Mutating a minibinder against a Celeribacter LPS-assembly lipoprotein

The target is the LPS-assembly lipoprotein from Celeribacter, possibly a single domain of it.

Target sequence: MSSFNRRTFLCSAAAISALAGCGFTPLYGPNGAANALRDAVELTTPVTREDYAFVRAVEGQLGAARSARFSLEYALQTDESTIGLTRTQEINRYHVAGTATYTLSDITSGDVMSSGKVTAFSAYSASESTFAARAATRDAYDRLMVQLADKTVAQILAVAGTQK

Starting binder sequence: SIIYRIYRIIRAIAAYIYARNFLDEIEELIESGGGSIEELLEIVDDKVDVFKYLYDKYDGMFRRLYRRIRRIRYRLIRRLQ

Predicted starting complex, target first:
Amino acid sequence: MSSFNRRTFLCSAAAISALAGCGFTPLYGPNGAANALRDAVELTTPVTREDYAFVRAVEGQLGAARSARFSLEYALQTDESTIGLTRTQEINRYHVAGTATYTLSDITSGDVMSSGKVTAFSAYSASESTFAARAATRDAYDRLMVQLADKTVAQILAVAGTQK
Amino acid sequence: SIIYRIYRIIRAIAAYIYARNFLDEIEELIESGGGSIEELLEIVDDKVDVFKYLYDKYDGMFRRLYRRIRRIRYRLIRRLQ
Repeated sequence: MSSFNRRTFLCSAAAISALAGCGFTPLYGPNGAANALRDAVELTTPVTREDYAFVRAVEGQLGAARSARFSLEYALQTDESTIGLTRTQEINRYHVAGTATYTLSDITSGDVMSSGKVTAFSAYSASESTFAARAATRDAYDRLMVQLADKTVAQILAVAGTQK
Repeated sequence: SIIYRIYRIIRAIAAYIYARNFLDEIEELIESGGGSIEELLEIVDDKVDVFKYLYDKYDGMFRRLYRRIRRIRYRLIRRLQ
């Protein structure tokens, strides 16, 4: 093994293992799991506004990674429905249901560390103004993505806390 | 690590193709007279933040595409005046 980098990694791994040999303190609890995932998670590259809003919210909690250990793949689905009518029987309230499915993997090994599904709901009222209706829709979807992001992070941190 | 670099390159290429195709489609729609200028501007405004994220994340790989979406946005704003 002519791997000066492997010696460095092995020494680093040995140091980490020695610290973990004092117990599972660094890997237990929300603070331990949060530290392990901080600045270490690369998310699926956003392509839609909803992807961006979700990614921004996750990175706001976990930090953005430049050299990540973990990959977080996600798929977002939304569904709109009506729940309210005006006195003239016109639709003026909408619910938006959102679903995020996610998979957290170790980039090097390919091992799946956690996977799951979260749901959330948002609502908005459509006004008669086209501009106000568009703004309300955008805001409702942005709030929905923040909720999905919060739930996803909470689930990832909960599982990391139980897995060492 | 080399595995992370390969992984990131693959993701960057996929995102680039998707972003370029979006810009090609929106420009074609503008040229064909599809949709109102206001609707097109709303679609473009929703994407500007995504393109800025890509530009910032991939160290300028998306610089040309980010400039392109901003030029399209400027063109649409001018048409509203």

All structures and outcomes here are computed predictions, and none has been tested by experiment.

1. Q: Lys57, in the binder's second helix, forms a salt bridge with Glu42 on a target strand. In which direction does mutating lysine 57 to methionine push predicted binding?

A: Downward. Methionine keeps no lasting contact with the target. It is similar in length to lysine but uncharged, so the lost salt bridge is the likely cost. The starting design stays.

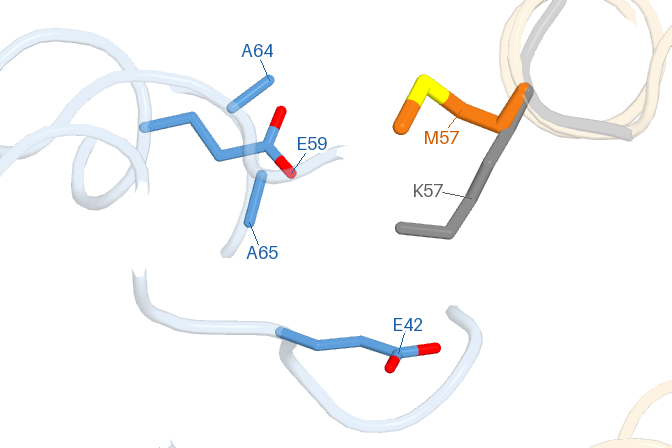
Lysine 57 to methionine near target Glu42 and Glu59, with the old side chain gray, the new one orange and target residues blue. Each close-up shows one of several predicted models, with close polar atoms joined by dashes; the text counts only contacts that most of the models share.

2. Q: Tyr4, in the first helix, hydrogen-bonds to target Glu42 and rests against target Ser67, Ala68 and Ile107. Does mutating tyrosine 4 to phenylalanine give a variant at least as good as the best design so far?

A: Yes, it roughly matches it in predicted binding, though it is not adopted. The ring still meets Ala68 and Ile107, and the binder's own Glu42 gains contact with target Phe131. The hydroxyl's hydrogen bond appears dispensable.

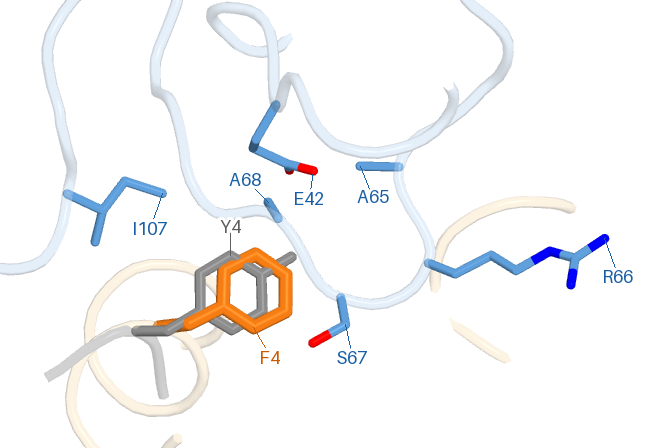
Tyrosine 4 to phenylalanine, with target Glu42, Ser67, Ala68 and Ile107.

3. Q: Binder Lys57 still pairs with target Glu42. Gain, loss or no change from mutating lysine 57 to glutamine?

A: A predicted loss, so lysine stays. Glutamine only grazes target Glu59, and a new salt bridge from binder Arg11 to target Glu42 does not compensate. Taken with methionine, this suggests that position 57 needs positive charge, and that polarity alone is insufficient.

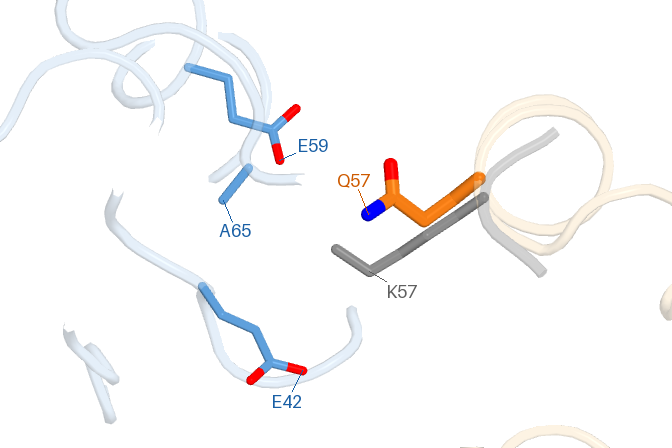
Lysine 57 to glutamine, with target Glu42 and Glu59.

4. Q: Binder Tyr4 bonds to target Glu42 and lies against Ser67, Ala68 and Ile107 in the target's loops. Would mutating tyrosine 4 to histidine make the binder better?

A: Probably not; predicted binding looks unchanged, and tyrosine stays. Histidine hydrogen-bonds to the Ala68 backbone and still meets Ile107. Binder Arg11 gains a bond to the target's Leu43 backbone, while binder Tyr18 loses target Val47. An aromatic ring beside Ile107 may be all this position needs.

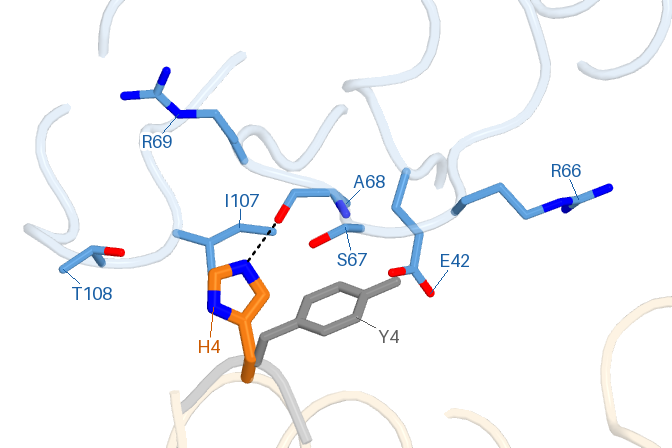
Tyrosine 4 to histidine, with target Glu42, Ser67, Ala68 and Ile107.

5. Q: Lys47, in the second helix, hydrogen-bonds to the backbone of Val47 in a target loop. Should mutating lysine 47 to arginine be avoided?

A: Not necessarily; it is predicted to be neutral, and lysine stays. Arginine keeps the charge but only brushes target Val47, Thr48 and Arg49, so the backbone bond probably contributes little.

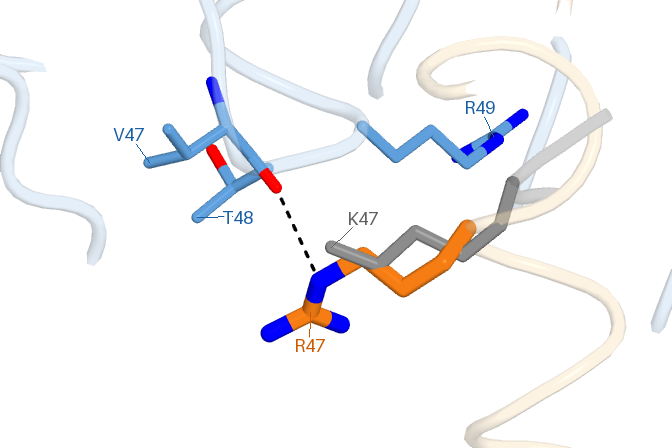
Lysine 47 to arginine, with target Val47, Thr48 and Arg49.

6. Q: Tyr53, in the second helix, nestles against target Pro46, Tyr52, Val55 and Glu59, and hydrogen-bonds to that glutamate. Which way does mutating tyrosine 53 to phenylalanine push predicted binding?

A: Downward, so tyrosine stays. The ring keeps Pro46, Tyr52 and Val55 but loses Glu59. Nearby gains, including a salt bridge from binder Lys57 to Glu59, do not make up for it. Unlike the hydroxyl at position 4, this one seems to matter.

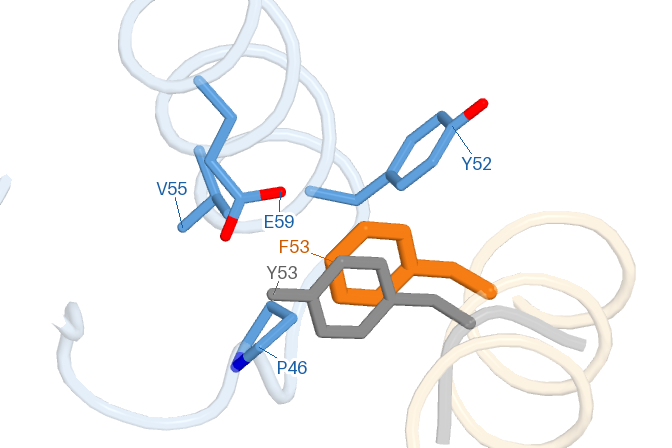
Tyrosine 53 to phenylalanine, with target Pro46, Tyr52, Val55 and Glu59.

7. Q: Val50, in the second helix, makes a nonpolar contact with target Val47. If the bar is the best design so far, does mutating valine 50 to lysine clear it?

A: No, predicted binding falls far short, and valine stays. The variant cannot be placed on the target with confidence, so its contacts are unknown. A long, charged side chain plausibly suits this nonpolar spot poorly.

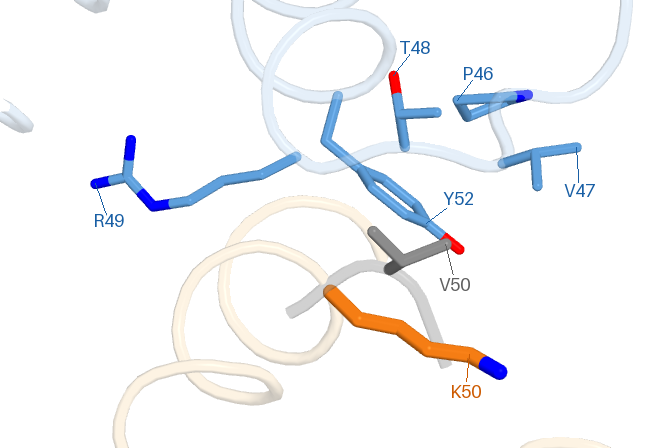
Valine 50 to lysine, with target Pro46, Val47, Thr48, Arg49 and Tyr52.

8. Q: Arg11, in the first helix, leans on Thr44 in a target loop. Gain, loss or no change from mutating arginine 11 to asparagine?

A: A predicted gain, and this variant becomes the best design so far. Asparagine only skims target Thr45, while binder Tyr4 now also nestles against target Glu42. These contacts explain little, though a shorter side chain may let the helix settle more comfortably.

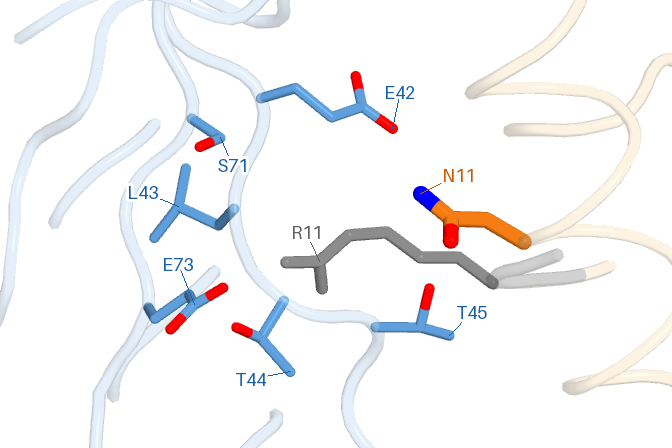
Arginine 11 to asparagine, with target Leu43, Thr44 and Thr45.

9. Q: Asp56, in the second helix, makes no lasting contact with the target. Would mutating aspartate 56 to asparagine improve the binder?

A: Probably not; predicted binding looks the same, and aspartate stays. Asparagine does not engage the target either, which is likely why removing the charge matters so little.

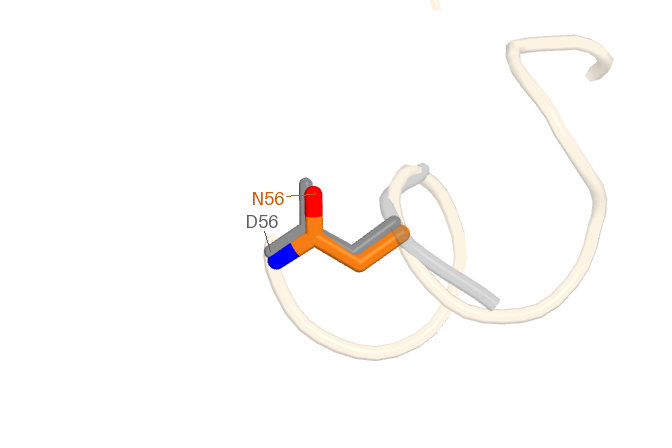
Aspartate 56 to asparagine, with no target residue close enough to be drawn.

10. Q: Binder Val50 still sits against target Val47. Should mutating valine 50 to threonine be avoided?

A: Yes, predicted binding drops sharply, and valine stays. Threonine touches target Pro46 and Val47 and even hydrogen-bonds to the Thr48 backbone, so the contacts alone do not explain the drop. Since it has nearly valine's shape, and lysine also fares badly, the site probably needs a nonpolar side chain.

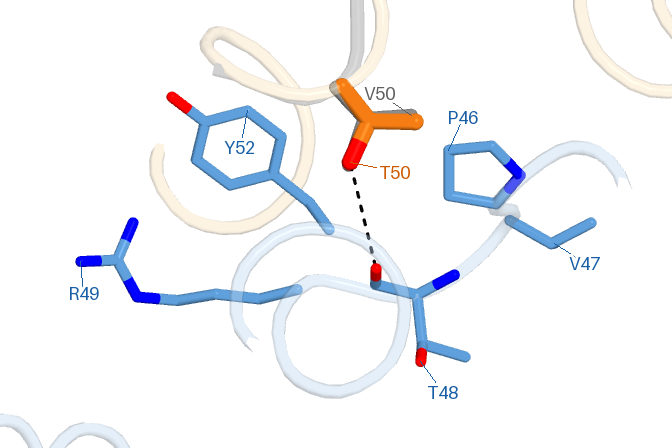
Valine 50 to threonine, with target Pro46, Val47 and Thr48.

11. Q: Ala19, in the first helix, has no regular contact with the target. In which direction does mutating alanine 19 to leucine push predicted binding?

A: Upward, and the mutation joins Asn11 in the best design so far. Leucine reaches target Val47, and binder Leu54 comes against target Thr45 and Pro46. The larger side chain probably helps by covering more of Val47's nonpolar surface.

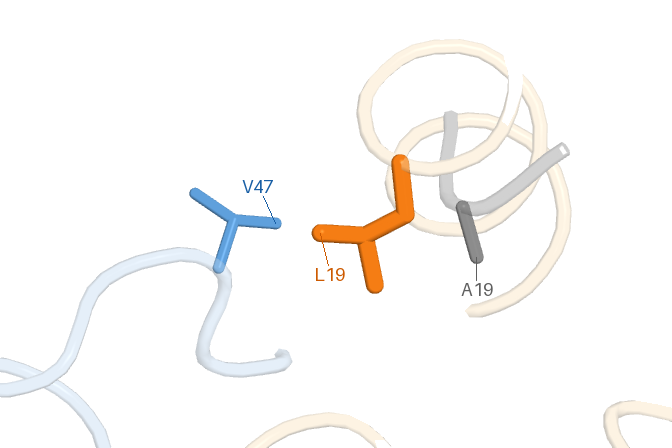
Alanine 19 to leucine, with target Val47.

12. Q: Leu54, in the second helix, now lies against target Thr45 and Pro46. Does mutating leucine 54 to alanine give a variant at least as good as the best design so far?

A: Yes, and it surpasses it in predicted binding, so Ala54 is kept alongside Asn11 and Leu19. Alanine makes no lasting target contact, but binder Tyr58 now rests against Thr45. Leucine may have been crowding the loop, a reminder that a contact is not always a benefit.

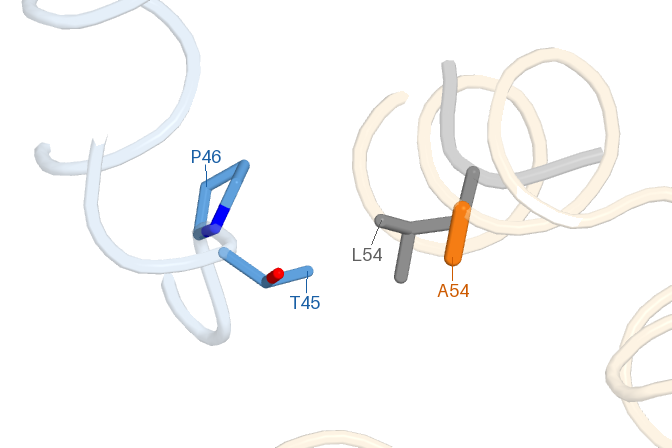
Leucine 54 to alanine, with target Thr45 and Pro46.

13. Q: Asp49, in the second helix, forms a salt bridge with Arg49 and touches Tyr52, both on a target helix. Gain, loss or no change from mutating aspartate 49 to tyrosine?

A: No appreciable change is predicted, and aspartate stays. Tyrosine lies against both target residues, so contact with its broad ring may offset the lost salt bridge.

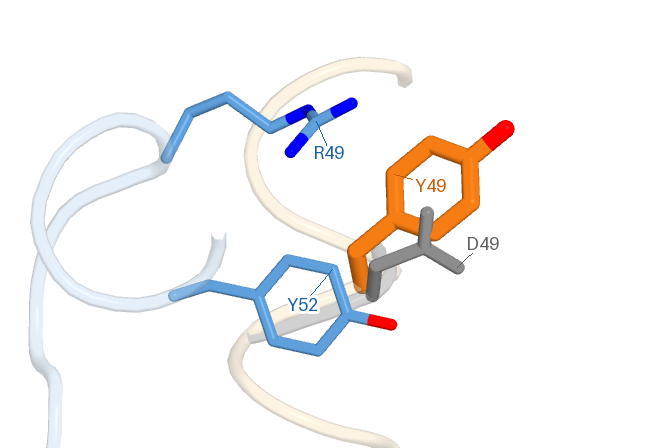
Aspartate 49 to tyrosine, with target Arg49 and Tyr52.

14. Q: In the best design so far, binder Asn11 hydrogen-bonds to the backbone of target Leu43 and Thr45, and to the Thr45 side chain. Would mutating asparagine 11 to arginine make the binder better?

A: Probably not; predicted binding looks far worse, and asparagine stays. Arginine trades those bonds for contact with target Thr44. Binder Ile3 loses target Ile107 and Thr108, and binder Tyr7 loses target Glu42, though binder Arg8 gains a salt bridge to that glutamate. Asparagine's short amide seems to fit the target backbone, whereas bulky arginine may displace the first helix.

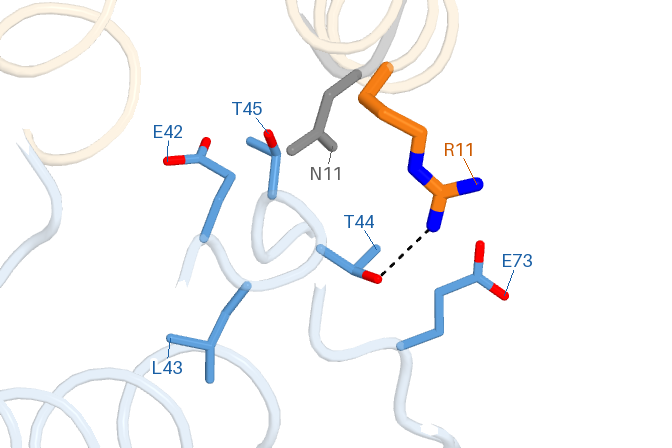
Asparagine 11 to arginine, with target Leu43, Thr44 and Thr45.

15. Q: Tyr74, in the third helix, does not engage the target. Should mutating tyrosine 74 to arginine be avoided?

A: Not necessarily; the prediction is neutral, and tyrosine stays. Arginine forms no lasting contact either, so the position probably lies outside the interface.

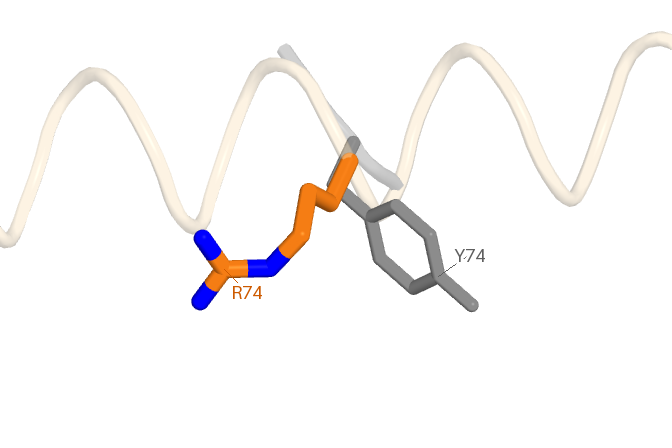
Tyrosine 74 to arginine, with no target residue close enough to be drawn.

The best design overall is variant 12, which carries arginine 11 to asparagine, alanine 19 to leucine and leucine 54 to alanine. It is predicted to bind far better than the starting design, and its interface is modelled with confidence.

Final binder sequence: SIIYRIYRIINAIAAYIYLRNFLDEIEELIESGGGSIEELLEIVDDKVDVFKYAYDKYDGMFRRLYRRIRRIRYRLIRRLQ

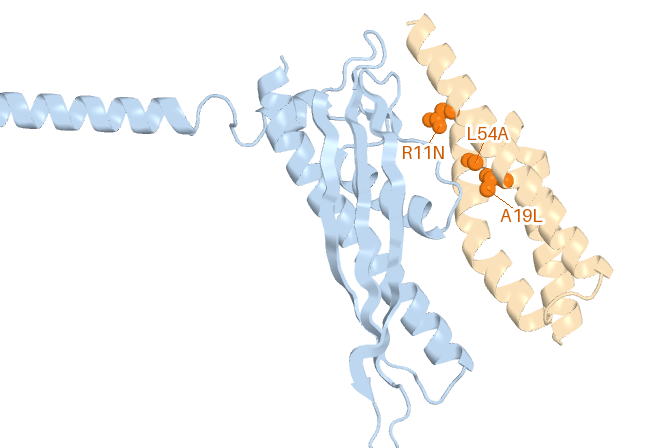
The whole final complex, with the target pale blue, the binder pale orange and the side chains that differ from the start as orange spheres.

The predictions favor a binder whose first two helices fit closely around the target's stretch from Glu42 to Thr48. On the binder, they favor a short amide at position 11 to hydrogen-bond with target Leu43 and Thr45, nonpolar Leu19 and Val50 against target Val47, and a small residue at 54 beside target Thr45 and Pro46. They also favor Tyr53, with its hydroxyl reaching target Glu59, and a positive charge at 57 to pair with target Glu42.

Binder positions 4, 47 and 49 touch the target but tolerate the replacements tried, as do 56 and 74, which make no lasting contact. Other modelled contacts, such as binder Asp46 with target Arg138 and binder Tyr58 with target Thr45, are not tested by mutation. The predictions argue against polar or charged side chains at binder position 50, arginine at 11, leucine's bulk at 54, and removing the hydroxyl at 53 or the charge at 57.